An asparagine in a loop of self-incompatibility protein S1-like, from Cornus florida, was the most distinctive residue of this site, held by a run of consecutive residues in the starting minibinder. All structures and effects on binding described here came from prediction, not from laboratory tests.

The target, possibly one domain of the protein: MNELLLVESIVIARVQVLMINDIPDLTPVTFHCQSQGRDLGVRNVPTNGPVEWYMDIYNTKNEAAYCDLRYRDLHGSLDIYETKRDYRTGRCRNNQCLWSVRKDGLYLYNKKADIYEFQFGWEVNQ

The starting binder: RRRRRRNDFSLDMIRRIPRIRKKFDEARKKLREELKEIVELNDDDVLIALILIAKDENGEEYTKVAELEGDDVDEIIDEGIKVLDELEEEVLRQ

Computed backbone of the complex, before any changes:
């Protein structure tokens, strides 16, 4: 409506999402992620290998990314990033969401405590 | 029919100034809070893209774009507010 003065501020920051396959065996982990509506493709990632991308975070949106992971007969599907959950709360501090994929599940780096914290346990896929 | 269109600071401008000031005061408060939150969520330097848009009662648009960088909350906020102040000056010039 052109009857009122409008002033809008759009603030944009950039966040790194990084997941490392920290399972110490030769069987790769399969990653299939979607970020902000884009399919990032299927990756078979060996031990110590990364999956990484960047997201532009707008103060006017709640951006999200989710991944489907498979390791042997185990599977995990989760929102790997969500702006309100992870950025606005400081879970992904310093514009970094750092994940460690381990044999018992997925861990997220807590910068303040300098430790990886358990977030998600694997499910058995039939 | 007609208004004067000469170089005259009119009562119309005087009434318009407080309306514009109020809207920009609201915008400054909001921007200060948002910038503080972003900088305080980071231990290291941040890089922020800022896009400021004003649209007046006649539909005219005014835009300022800036990049803010650093780790000092007060400095980043002051830089952002300065850009918003510059936008306000543009709107007030008609």

That asparagine, target N94, met binder L41, N42 and D43. The binder's first strand paired with the target's N-terminal strand from L6 to I12, while its first helix covered target L5, V7 and V11. Each mutant was compared with the parent, the best design up to that point.

## Mutant 1: A54V, L92R

Binder A54, in the first strand, grazed target L6 and V7; L92, in the second helix, had no lasting target contact. Relative to the parent, the pair greatly weakened the predicted association. No reliable complex emerged. Valine may have crowded the paired strands, or arginine may have disturbed the binder's fold.

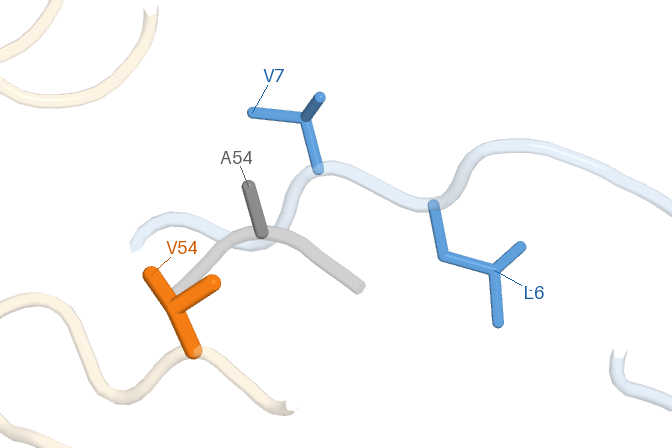
A54V laid onto the parent's pose near target L6 and V7, with the old side chain gray, the new one orange and target residues blue. These views use one predicted model apiece and draw its polar contacts as dashes; only those that persist from model to model count as bonds in the text.

## Mutant 2: A54V, K55L, E57N

A54V returned alongside replacements of binder K55, backbone-paired with target L6, and loop residue E57, which brushed target E3 and L4. Predicted binding was sharply diminished, again without a trustworthy placement. The shared valine was a suspect, though it was never tested alone.

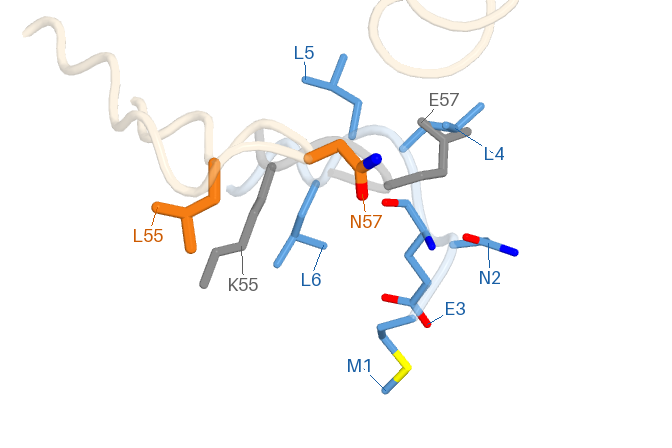
E57N and K55L beside target M1 through L6.

## Mutant 3: K36R, N42Q, N58D

Binder N42, just past the first helix, hydrogen-bonded to the backbone of target N94 and N95; K36 and N58 made no regular contact. This mutant was predicted to stick better than the parent and took its place. Q42 hydrogen-bonded to target Y87 and N95, and binder L35, L41 and D43 gained contact with target V11, R88 and K111, respectively. Glutamine's longer reach was a plausible cause, since R36 and D58 stayed off the target.

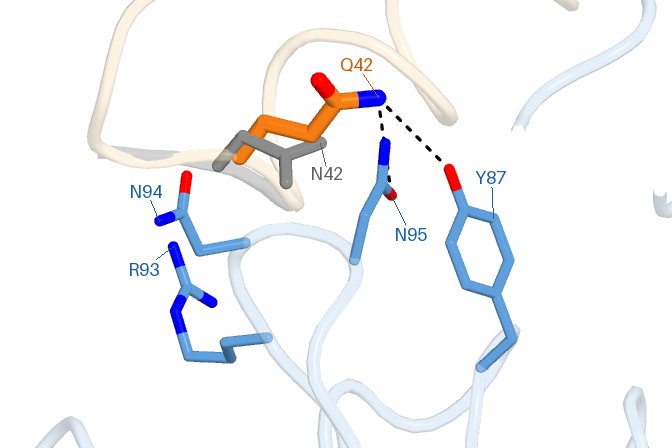
N42Q with target Y87, R93, N94 and N95.

## Mutant 4: E37L, L47D

Binder E37, in the first helix, formed a salt bridge with target R88; strand residue L47 lay outside the interface. Predicted affinity was gained, and both replacements were carried forward. L37 only skimmed R88, D47 touched no target residue, and Q42 lost target Y87. However, binder D43 and K55 formed salt bridges with target K111 and E3, and binder E57 paired with the E3 backbone. The benefit seemed indirect, and the E37 bridge dispensable.

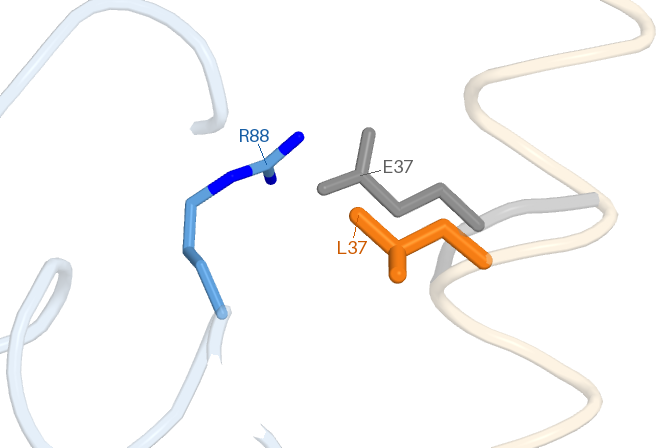
E37L beside target R88.

## Mutant 5: M13Y, A49E

Binder M13, in the first helix, had no settled target contact, and A49 was backbone-paired with target I12. The replacements were favorable in the prediction, making this the new parent. Y13 rested against target M1, as did binder R16 and I17, while E49 kept the pairing and added side-chain contact with I12. The K55 salt bridge was lost. Tyrosine's broad ring probably helped cradle the methionine, although E49 may have contributed too.

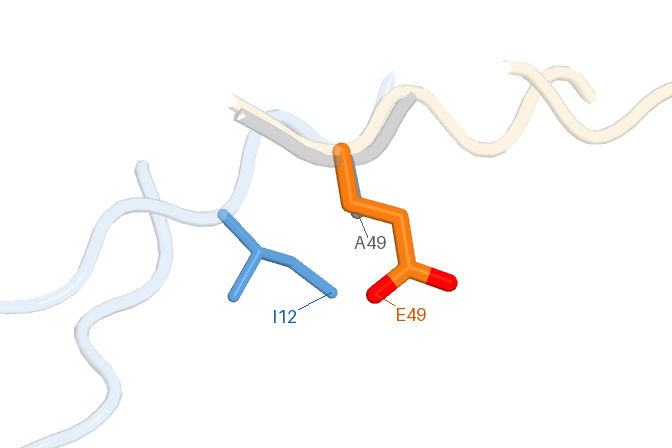
A49E beside target I12.

## Mutant 6: K23A, E40T

In the binder's first helix, K23 lay against target L4 and L5, and the E40 backbone hydrogen-bonded to target R93. These replacements greatly weakened the modelled association, leaving no dependable pose. Alanine lacked lysine's long aliphatic stem for covering leucines, and β-branched threonine may have unsettled the helix end.

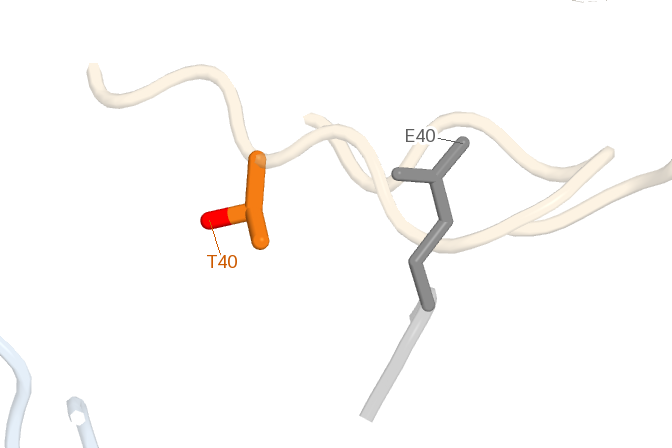
E40T laid onto the parent's pose, with no target residue near enough to draw.

## Mutant 7: R19Y, E49V, A54K

Binder R19 formed a salt bridge with target E3, E49 held target I12, and A54 lightly touched target L4, L6 and V7. Computed binding dropped steeply. Y19 and K54 both met target L5, V49 kept only its backbone pairing, and binder Y13 and R16 released target M1. The new leucine contacts apparently could not repay the lost charge pair and N-terminal grip.

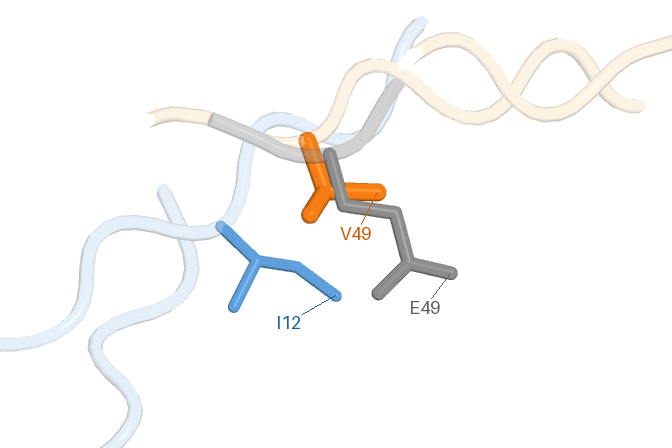
E49V beside target I12.

## Mutant 8: F24Y, D44H, D58Q

Binder F24 covered target L4 and V7, while loop residues D44 and D58 hydrogen-bonded to target N94 and N2, respectively. The mutant was predicted to stick far worse than the parent. Y24 lost V7, H44 touched N94 without hydrogen bonds, and Q58 merely brushed the N-terminus. Short aspartate acceptors probably suited those asparagines, and the added hydroxyl may have fitted poorly among hydrophobic residues.

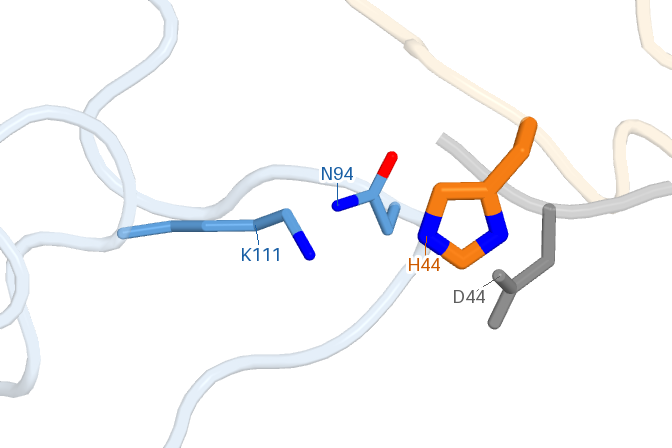
D44H with target N94 and K111.

## Mutant 9: D43Y, I51V

Binder D43 formed salt bridges with target R93 and K111, and strand residue I51 paired with target I10 while leaning on I12. Much predicted affinity was lost. Both positions kept only their backbone bonds. The likely reasons were that tyrosine offered no charge to the basic patch and valine was too short to reach I12.

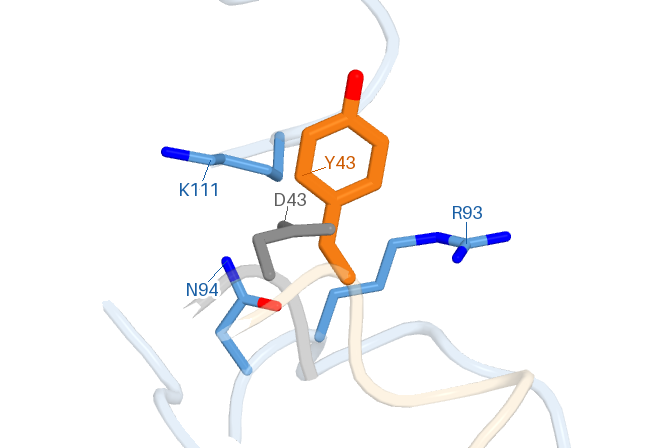
D43Y with target R93, N94 and K111.

## Mutant 10: I17F, I38T, L92Q

Binder I17 touched target M1, L92 only grazed it, and I38 nestled against target V11 and Y87. The combination was strongly unfavorable in the prediction and could not be placed with confidence. Threonine may have been too polar for the V11 patch, but the other replacements could equally have been responsible.

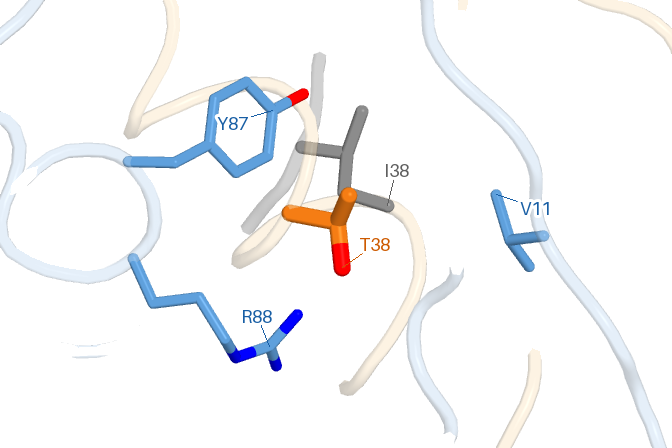
I38T laid onto the parent's pose near target V11, Y87 and R88.

## Mutant 11: L41D, Q42N, E49L

Binder L41 lay along target R88 and backbone-paired with N94; binder Q42 bonded to target N95, and E49 held target I12. The predicted association weakened greatly. D41 traded its contacts for a salt bridge with target K112, N42 shifted to N94, and L49 retained I12. Losing leucine's hold on the loop may have mattered, though distant contacts with target M1 also went.

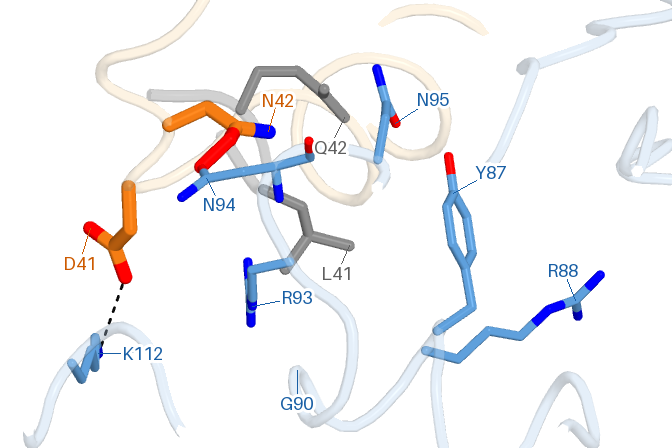
Q42N and L41D among target Y87, R88, G90, R93, N94, N95 and K112.

## Mutant 12: I20D, K23Q

Binder I20 touched target M1 and L4, and K23 touched target L4 and L5. Modelled binding was diminished. Both new residues contacted only L5, and binder Y13 and R16 let go of M1. A carboxylate was probably a poor neighbor for the target's methionine and leucine.

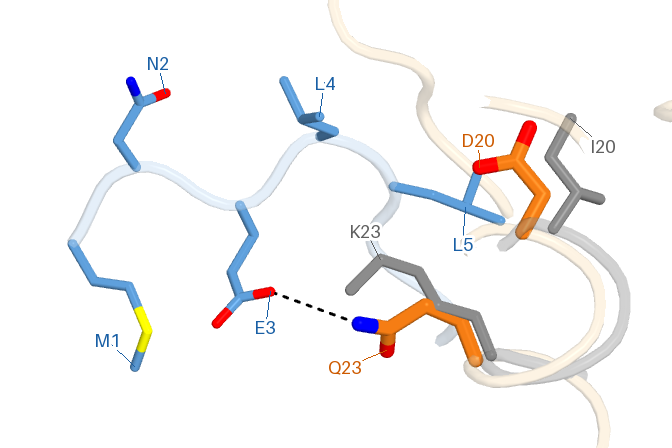
K23Q and I20D beside target M1 through L5.

## Mutant 13: Q42N, I53Y

Binder Q42 bonded to target N95, and I53 was backbone-paired with target E8. This binder was expected to stick far worse than the parent. N42 bonded to the N94 backbone instead, Y53 kept the pairing and reached target I10, and contacts with target M1 fell away. That fitted a preference for glutamine at 42, though the bulky tyrosine could also have been at fault.

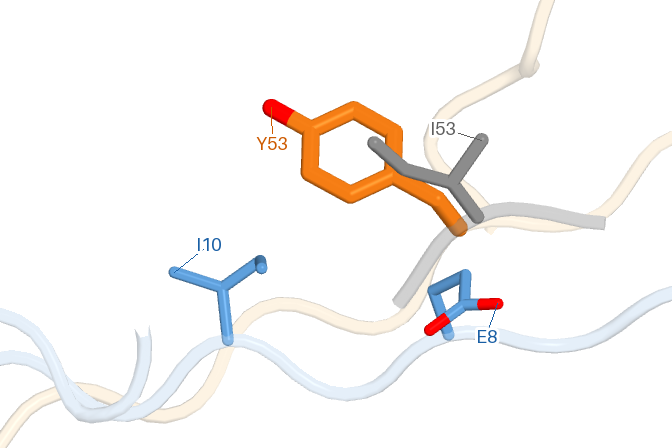
I53Y with target E8 and I10.

## Mutant 14: L41K, I48Y, K55L

Binder L41 engaged target R88 and N94, I48 covered target V11 and A13, and K55 backbone-paired with target L5 and L6. Predicted affinity fell heavily, and no credible complex formed. Lysine may have been repelled by the nearby target arginines, or tyrosine may have overfilled the space beside V11.

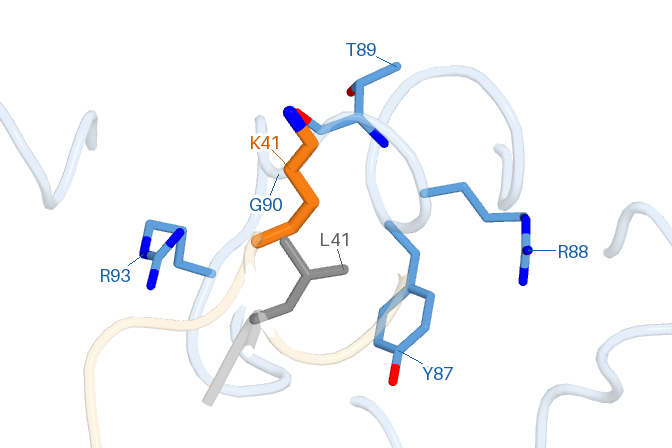
L41K laid onto the parent's pose near target Y87, R88, T89, G90 and R93.

## Mutant 15: L37M, E40G

Binder L37 skimmed target R88, and the E40 backbone bonded to target R93. The pair was highly unfavorable in the model. Neither new residue held the target, and binder E34 lost target V11, N59 and its salt bridge with R88. Glycine, like threonine earlier, may have supported this helix less well than glutamate.

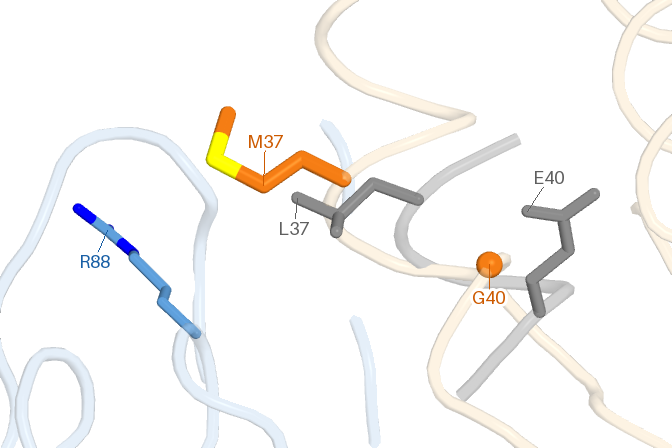
L37M and E40G near target R88.

## Mutant 16: L41Q, I51K

Binder L41 contacted target R88 and N94, and I51 contacted target I10 and I12. The replacements greatly weakened the computed association. Q41 kept the N94 pairing and bonded to the target Y87 backbone but left R88; K51 kept the I10 pairing but left I12. As before, new polar contacts seemed a poor exchange for hydrophobic packing.

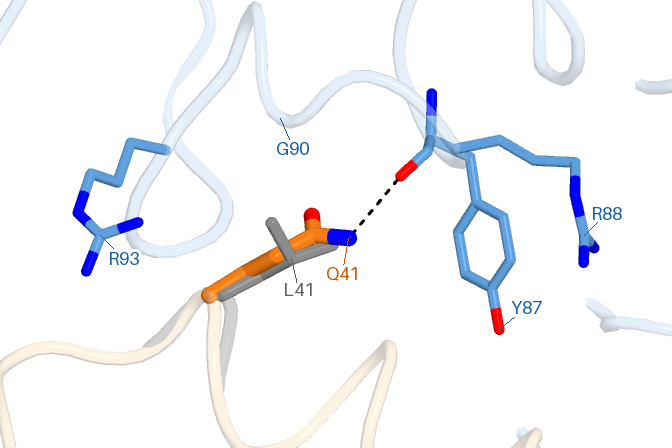
L41Q with target Y87, R88, G90 and R93.

## Mutant 17: A27Y, E49I

Binder A27, in the first helix, sat against target V7, and E49 against target I12. Predicted binding was much diminished. Y27 kept V7 and added hydrogen bonds to target S9, I49 retained only backbone pairing, and binder Y13 and R16 lost target M1. The large ring may have displaced the helix, although every hydrophobic replacement of E49 also accompanied a large drop, even when I12 contact survived.

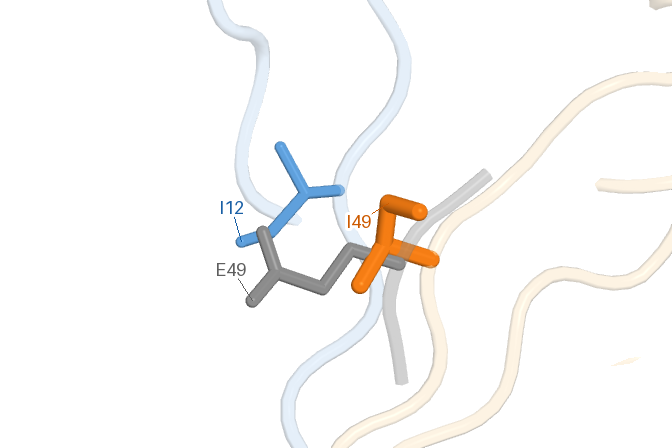
E49I beside target I12.

## Mutant 18: R16F, L35R

Binder R16 hydrogen-bonded to the target M1 backbone and lay across N2 and E3; binder L35 touched target V11. This mutant was predicted to stick worse than the parent. Neither new residue stayed in contact, and neighboring binder residues lost M1 and the E3 salt bridge. Phenylalanine could not donate arginine's hydrogen bond, and arginine presumably suited valine less well than leucine had.

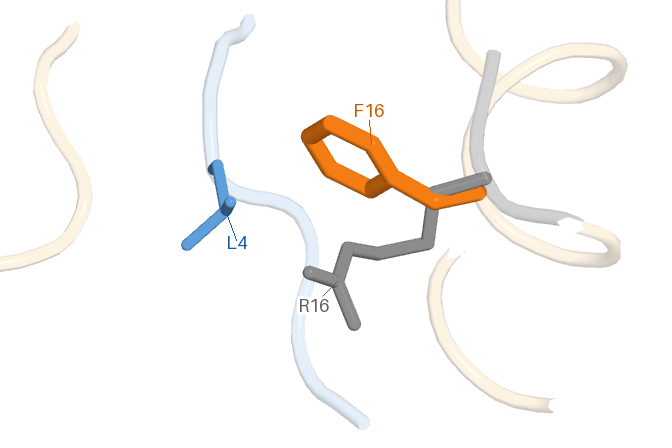
R16F near target L4, with the parent laid onto the mutant's pose.

## What the target wanted

The best design was mutant 5, which carried M13Y, K36R, E37L, N42Q, L47D, A49E and N58D. It had a confidently modelled interface and was predicted to bind far better than the start.

Its sequence: RRRRRRNDFSLDYIRRIPRIRKKFDEARKKLREELRLIVELQDDDVDIELILIAKDEDGEEYTKVAELEGDDVDEIIDEGIKVLDELEEEVLRQ

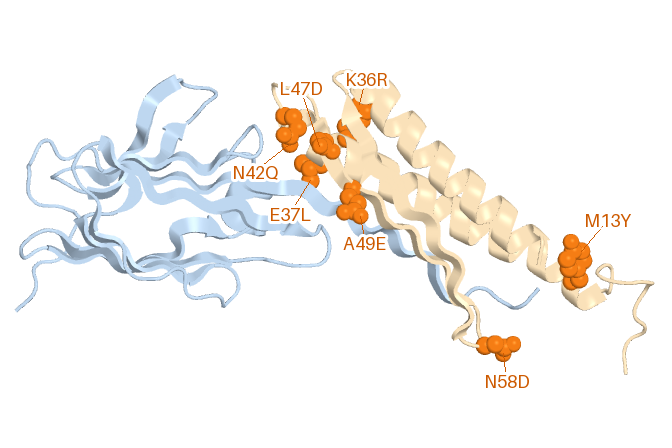
The whole final complex, with the target pale blue, the binder pale orange and side chains differing from the start as orange spheres.

Because replacements always came in groups, preferences at single positions remained inferences. The predictions favored an intact strand pairing through binder E49, I51, I53 and K55, with isoleucine at 51 reaching target I12 and a small alanine at 54. They favored hydrophobic cover for the target's strand: binder F24 and A27 over V7, and L35, I38 and I48 around V11.

At the target's N-terminus, they favored binder Y13, I17 and I20 around M1, R16 bonding to its backbone, R19 opposite target E3, and the long K23 side chain across target L4 and L5. Around target N94, they favored binder L41 and E34 beside target R88, helix-friendly E40, Q42 reaching target N95, D43 facing target R93 and K111, and D44 bonding to N94 itself.

The changes to avoid, by these predictions, were polar or charged residues at binder 20, 35, 38 and 41, hydrophobic ones at 49, extra bulk at 27, 48, 53 and 54, and loss of the loop aspartates. New contacts seldom paid when the hold on the target's N-terminus or loop was given up.